Client: The target is polyhydroxyalkanoic acid synthase from unclassified Deltaproteobacteria, possibly just one domain of it.

Target sequence: MPTLSRERVHNMSLDKAKETVEGIVEDVRQTYPMLVSNVEWNRDRTSAKVTGKMFKGDFTVNDTKVSIVLNLSLLAKPFMGKVEKRIDDKLVEYFG

Starting minibinder, 64 residues: MEKVLKELSELWRLVDPYFDSNLEIQSLYIDMLSEMEGRSPATMFRIIRRYRKKLKRAIRRANQ

Predicted starting complex, target first:
């Protein structure tokens, strides 16, 4: 199963970084509703599991970094670049 | 399997401009991949051909 990993250093407060990651997750959910089946946040909202039929993803945030790990079906590889680019564009837009 | 992935990539190029904004096309493409999962290459090609017709019709509707 192909794995994609992204990590970005941030200089925000943790609270602001959490809000920003929440916004990115919600953008993915709204844009790809046929792909995303579930979003599950941990209690302190520093980690989200985003799952669907063809993938599972883990978004995490701490005091210094935002991390995204996606595991995809091999068959999803052609559209993976589009989702990856959208996530990268959002990371640049929000984290800068 | 390499030929299947190549054919999938070519179909993706037709779908890509519509995928983010057209739920019918998004649904069809994801359903196709789900149906293909775990199948033989021969079966995967048959599924791709069937869905290519559906996707092209949906793209034509999107351009109307």
């Amino acid at each position: 199963m192909p794995t994609l990993s992204r990590e970005r250093v941030h200089n925000m407060s943790l609270d602001k970084a959490k809000e920003t990651v929440e916004g990115i997750v919600e953008d993915v959910r709204q844009t790809y509703p046929m792909l995303v089946s579930n979003v599950e946040w941990n209690r302190d909202r520093t980690s989200a599991k985003v799952t669907g039929k063809m993938f599972k993803g883990d978004f995490t945030v701490n005091d210094t970094k935002v991390s995204i790990v996606l595991n995809l079906s091999l068959l999803a590889k052609p559209f993976m670049g589009k989702v990856e680019k959208r996530i990268d564009d959002k990371l640049v837009e929000y984290f800068g | 399997m390499e030929k299947v992935l190549k054919e999938l990539s070519e179909l993706w190029r037709l779908v890509d401009p519509y995928f983010d904004s057209n739920l019918e096309i998004q649904s069809l493409y994801i359903d196709m991949l789900s149906e293909m999962e775990g199948r033989s290459p021969a079966t995967m090609f048959r599924i791709i051909r069937r869905y290519r017709k559906k996707l092209k019709r949906a793209i034509r509707r999107a351009n109307q």

Where does the binder sit?

Consultant: Across a largely hydrophobic target surface that includes Y32, M34, M54, L75, P78 and F79, along with S73 and the basic K53, K82 and R86. All structures and effects here come from computational prediction, not measurement. Each variant is compared with the reference, meaning the best design so far.

Client: In binder helix 1, K6 has no steady target contact, while W12 lies against target P78, F79 and K82 and hydrogen-bonds to the P78 backbone. Is K6E+W12R good or bad for binding?

Consultant: Very bad, by prediction. No reliable pose emerges. Putting arginine beside target K82 may trade packing for repulsion, though K6E could contribute.

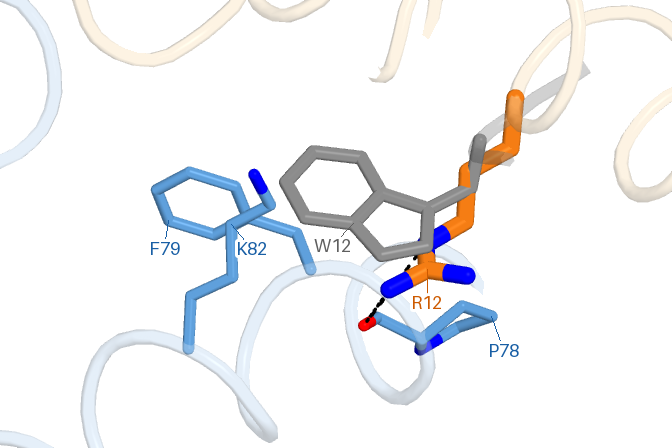
W12R beside target P78, F79 and K82, with the old side chain gray, the new one orange and target residues blue. Only one of the repeated predictions is pictured each time, with dashes for its possible hydrogen bonds; the text counts only contacts that most of the models share.

Client: In helix 2, I30 touches target F79 and M36 touches target L75. Is I30V+M36A enhancing, neutral or detrimental?

Consultant: Enhancing, in the model, and it becomes the reference. V30 meets target K53, A36 only grazes target L75, and binder L33 gains target A76. Smaller side chains may let the helix settle better, but neither mutation can take sole credit.

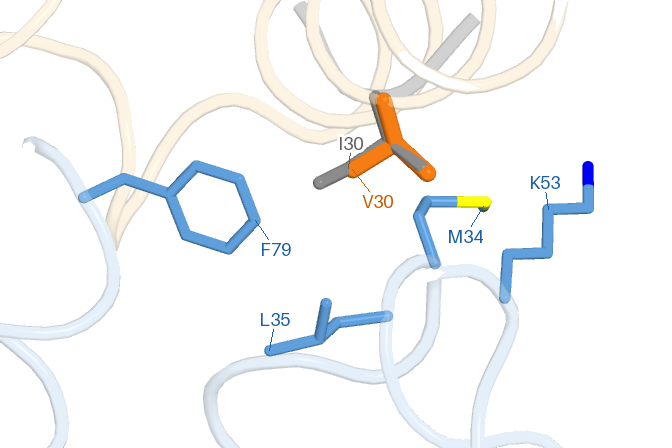
I30V with target M34, L35, K53 and F79.

Client: In helix 1, L8 rests on target L75 and F19 on target Y32. Does L8D+F19H gain or lose affinity?

Consultant: It loses a great deal of predicted affinity, and its placement becomes uncertain. Both hydrophobic side chains turn more polar, and burying aspartate against leucine is probably costly.

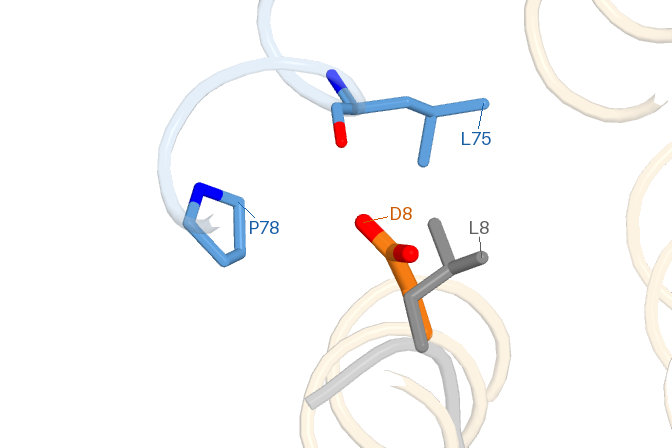
L8D with target L75 and P78.

Client: E37, in a binder loop, touches target M54 and hydrogen-bonds to target S73. What happens to affinity with E37Y?

Consultant: Predicted affinity falls sharply, with no dependable pose. The bulky ring may be unable to reproduce glutamate's hydrogen bond in the space available.

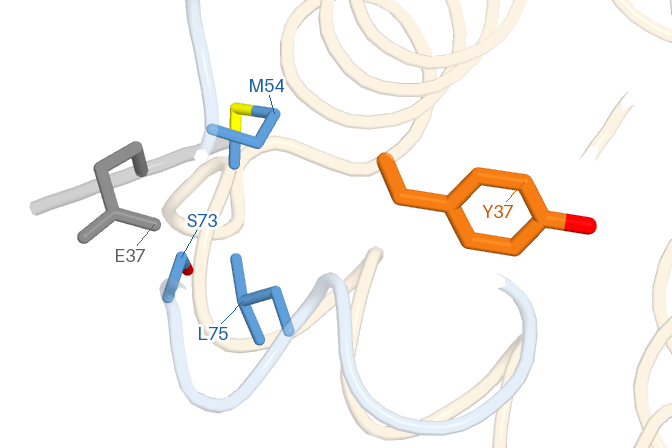
E37Y laid onto the earlier pose, with target M54, S73 and L75.

Client: Binder loop residue D20 touches target T31, Y32 and K82, hydrogen-bonds to Y32, and forms salt bridges with K82 and R86. Suppose it changes along with E37, as D20N+E37Q. What happens to binding?

Consultant: Binding is expected to decrease. The amides keep the hydrogen bonds to target Y32 and S73, but N20 forms neither salt bridge. Lost negative charge is the likely cause, at one position or both.

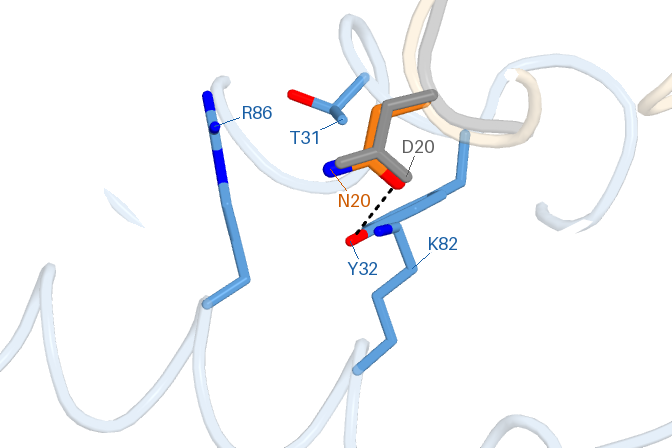
D20N with target T31, Y32, K82 and R86.

Client: L33, in helix 2, nestles among target M54, L75, A76 and F79. Is L33A better, worse or a tie?

Consultant: Worse, as modelled. Alanine reaches only target M54 and L75, and the salt bridge from binder D31 to target K53 also disappears. A methyl group seems too small for this hydrophobic hollow.

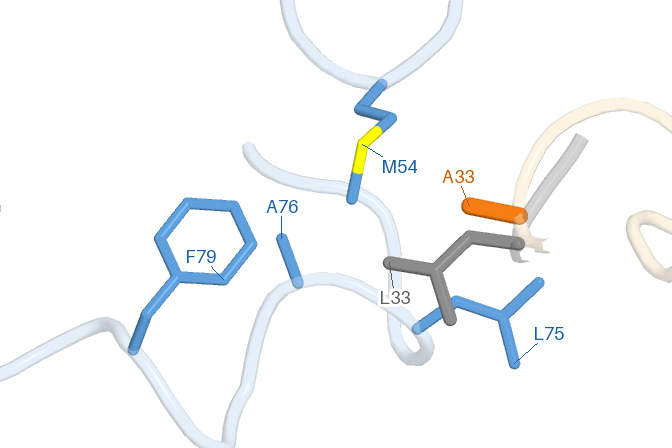
L33A with target M54, L75, A76 and F79.

Client: In helix 2, V30 touches target K53 and A36 grazes target L75. Is V30I+A36R good or bad for binding?

Consultant: Very bad, with no convincing predicted complex. The starting design docks with I30, so suspicion falls on a long, charged arginine beside target L75, though its effect is not isolated.

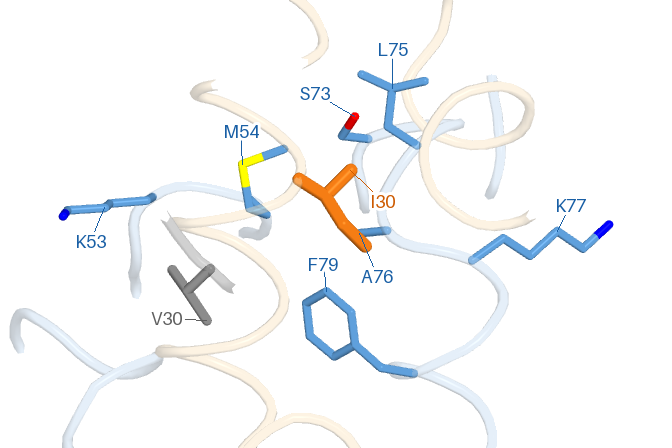
V30I laid onto the earlier pose, with target residues including K53, M54, L75 and F79.

Client: L5 in helix 1 touches target L74, and S27 in helix 2 touches target M34. Does L5Q+S27L gain or lose affinity?

Consultant: It loses predicted affinity. Q5 hydrogen-bonds to the target L74 backbone, and L27 touches target M34 while binder L23 loses that contact. The new bond may not repay the lost hydrophobic packing.

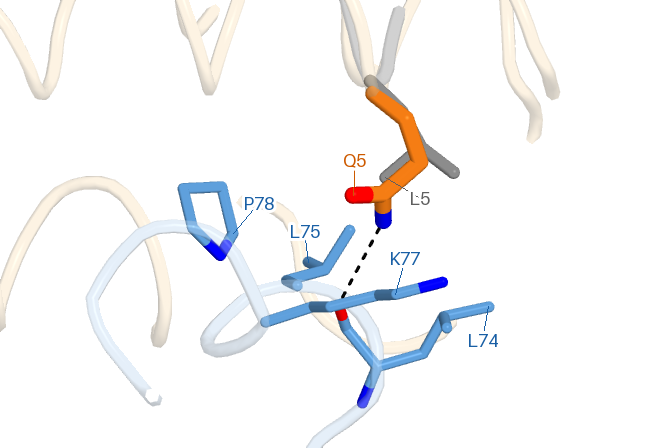
L5Q with target L74, L75, K77 and P78.

Client: Back to binder L33, among target M54, L75, A76 and F79. What happens to affinity with L33K?

Consultant: Computed affinity falls. Lysine hydrogen-bonds to the target K53 backbone but gives up A76 and F79. Binder D31 loses its salt bridge and binder E37 its hydrogen bond. A positive charge probably suits neither the hollow nor the nearby target lysine.

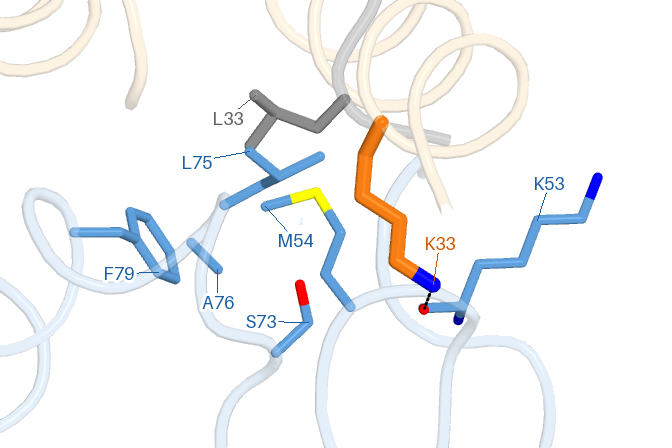
L33K with target K53, M54, S73, L75, A76 and F79.

Client: In helix 2, S27 meets target M34 and V30 meets target K53. Is S27Y+V30H better, worse or a tie?

Consultant: Worse, by prediction. Both rings touch target M34, and H30 hydrogen-bonds to its backbone, but binder Q26 loses its own bond there and binder L23 its packing. The larger residues appear to displace existing interactions.

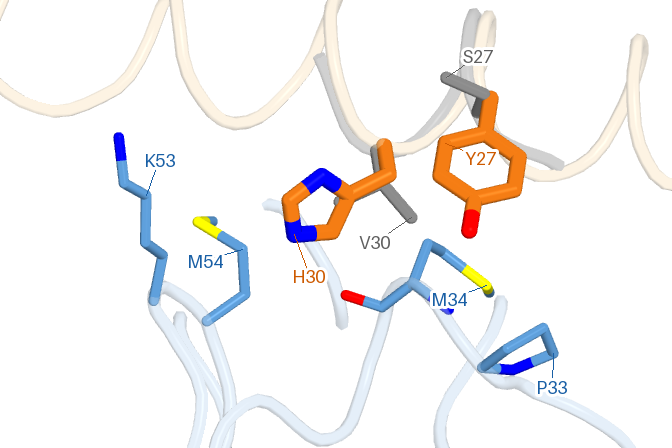
S27Y+V30H with target P33, M34, K53 and M54.

Client: W12, in helix 1, covers target P78, F79 and K82. Suppose it becomes alanine, W12A. What happens to binding?

Consultant: Predicted binding increases, making this the reference. A12 still touches target F79 and K82, while binder L5 and L8 now reach target P78. Removing the large ring probably lets the helix lie closer, which the long arginine tried earlier would not allow.

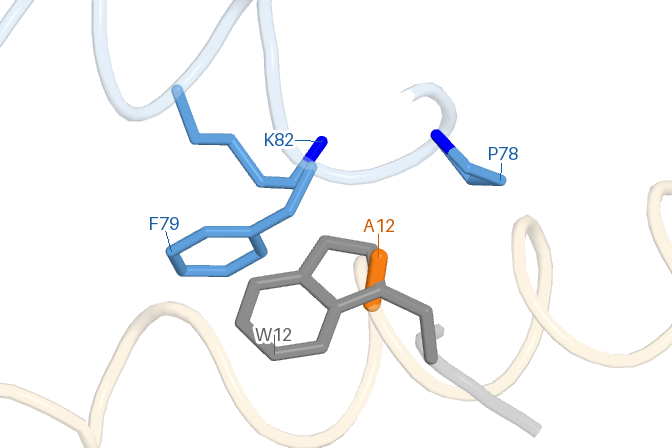
W12A with target P78, F79 and K82.

Client: D16 in helix 1 now touches target K82 and holds target R86 by a salt bridge and a backbone hydrogen bond. Binder V30 touches target L35 and K53. Is D16Q+V30I better, worse or a tie?

Consultant: Far worse, in the model. Q16 keeps only target K82, and binder D20 stops packing against target R86. I30 retains valine's partners, so the lost acid is the likelier cause, though the extra bulk could matter too.

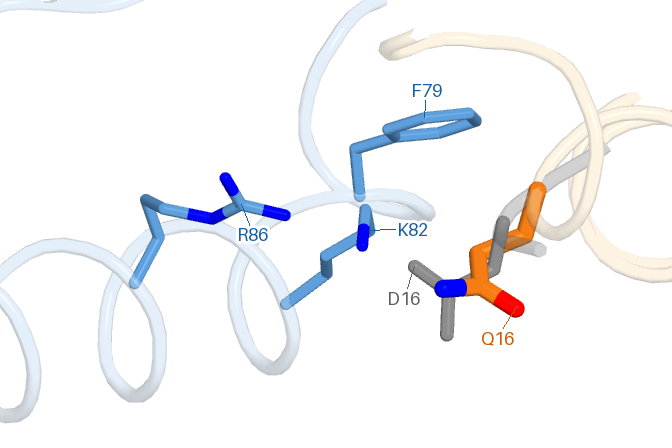
D16Q with target F79, K82 and R86.

Client: Binder L33 now sits against target M54, L75 and A76. Is L33F good or bad for binding?

Consultant: Bad, as computed. The ring keeps those partners and adds target S73, but helix 1 loses contacts with target P78, K82 and R86. Alanine and lysine also fare worse, suggesting that this spot needs a medium-sized aliphatic side chain.

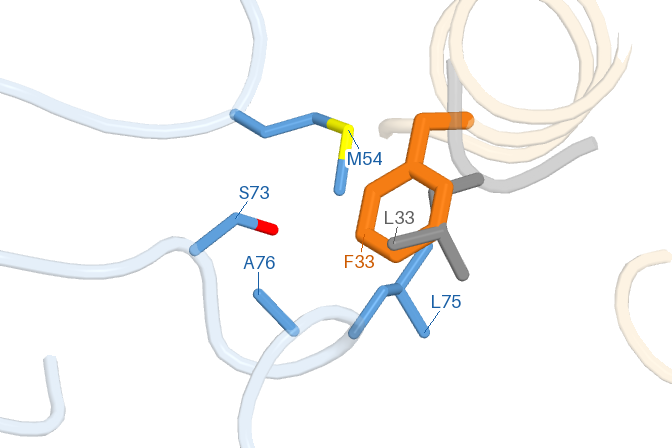
L33F with target M54, S73, L75 and A76.

Client: F19 in helix 1 touches target Y32 and F79, and Y29 in helix 2 brushes that same F79. Is F19Y+Y29H enhancing, neutral or detrimental?

Consultant: Strongly detrimental, with no trustworthy predicted pose. Added polarity may disturb this aromatic cluster, but there are no contacts to show which mutation matters.

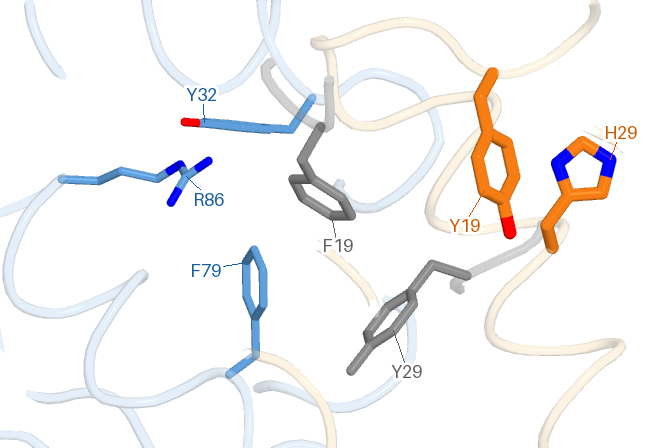
F19Y+Y29H laid onto the earlier pose, with target Y32, F79 and R86.

Client: Binder L5 now rests on target P78, and binder S27 on target M34. Does L5Y+S27G gain or lose affinity?

Consultant: It gains predicted affinity and becomes the reference. Y5 stays on target P78, while G27 hardly reaches target M34. Aromatic rings often stack well on proline, but the contacts alone do not explain the gain.

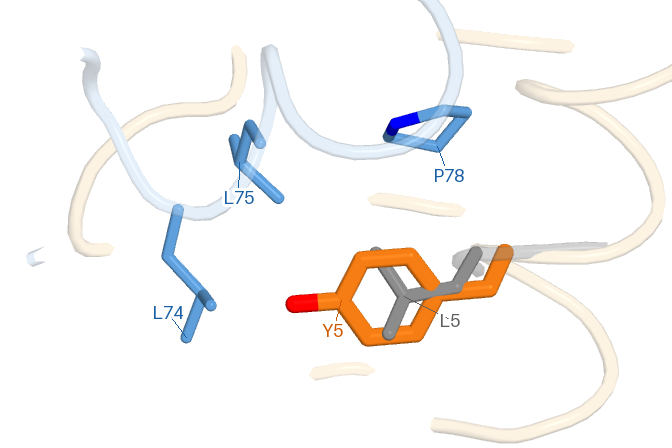
L5Y with target L74, L75 and P78.

Client: In helix 2, G27 skims target M34, and V30 touches target L35 and K53. What happens to affinity with G27K+V30F?

Consultant: Modelled affinity falls. K27 lies against target M34 and F30 adds target M54, yet binder D31 loses its salt bridge to target K53. The added bulk or positive charge may disrupt that pairing.

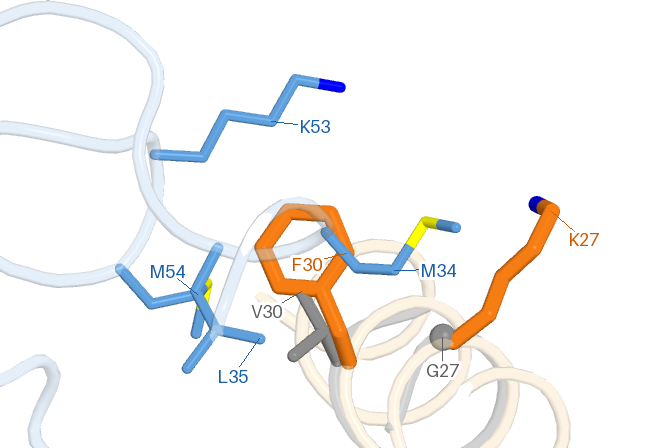
G27K+V30F with target M34, L35, K53 and M54.

Client: In helix 1, L8 touches target L75 and P78, and F19 touches target Y32 and F79. Suppose the binder carries L8I+F19G. What happens to binding?

Consultant: Expected binding decreases steeply. I8 loses target P78, and G19 makes only glancing contacts. Glycine probably leaves a cavity and loosens the helix, though isoleucine's different branching may share the blame.

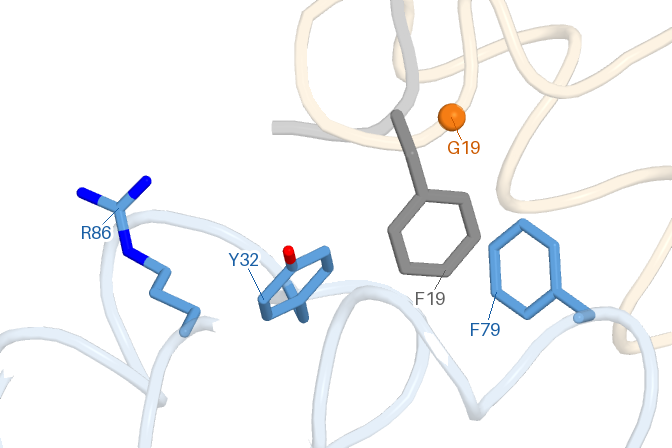
F19G with target Y32, F79 and R86.

Client: Binder loop residue E37 still hydrogen-bonds to target S73. Is E37A better, worse or a tie?

Consultant: Far worse, by prediction. Alanine has no lasting target contact, the pose shifts, and even helix 1 loses interactions with target F79 and R86. Together with E37Y, this suggests that glutamate helps position the whole binder.

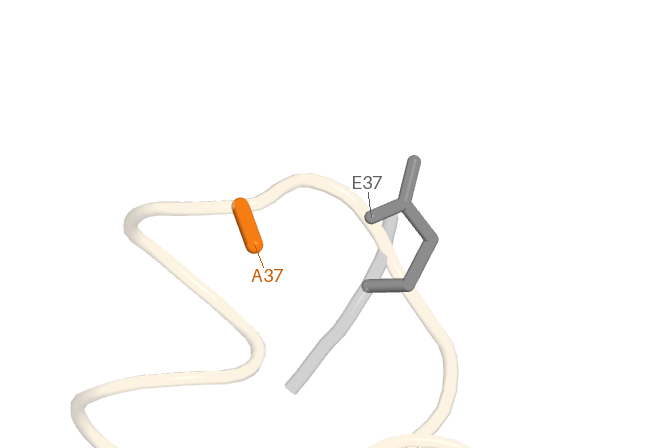
E37A with the old binder laid onto the new pose and no target residue close enough to draw.

Client: In helix 1, Y5 touches target P78, and L8 touches target L75 and P78. Is Y5W+L8E good or bad for binding?

Consultant: Very bad, and the predicted docking is unreliable. As in the L8D variant, an acid faces a hydrophobic patch, which is a plausible cause, although both variants carry a second mutation.

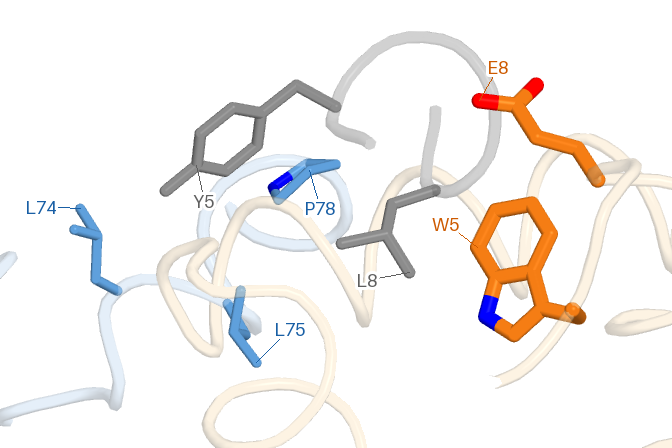
Y5W+L8E laid onto the earlier pose, with target L74, L75 and P78.

Client: Which design is best overall?

Consultant: The one carrying L5Y+W12A+S27G+I30V+M36A. It is predicted to be far better than the start, with a confidently modelled interface.

Its sequence: MEKVYKELSELARLVDPYFDSNLEIQGLYVDMLSEAEGRSPATMFRIIRRYRKKLKRAIRRANQ

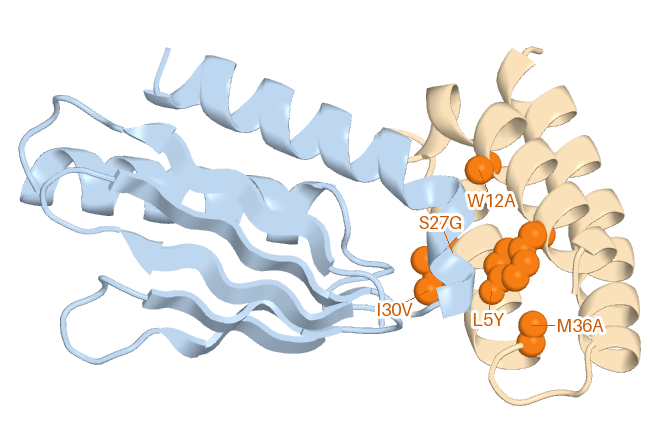
The final complex, with the target pale blue, the binder pale orange and side chains that differ from the start as orange spheres.

Client: So what does this target want from a binder?

Consultant: The predictions favor a hydrophobic center: binder L8 against target L75 and P78, F19 against target Y32 and F79, and L33 among target M54, L75 and A76. Around it they favor acids, with binder D16 and D20 pairing with target R86, D31 with target K53, and E37 hydrogen-bonding to target S73. Binder Q26 adds bonds to the target backbone at T31 and M34, and binder Y5 covers target P78.

They also favor small side chains at binder positions 12, 27, 30 and 36. The evidence is clearest for A12, L33 and E37, where single mutations isolate the effect; the rest depends on paired mutations or modelled contacts. The predictions argue against charge or added polarity in the hydrophobic center, against removing the acids, and against bulk that gains a local contact at the expense of others.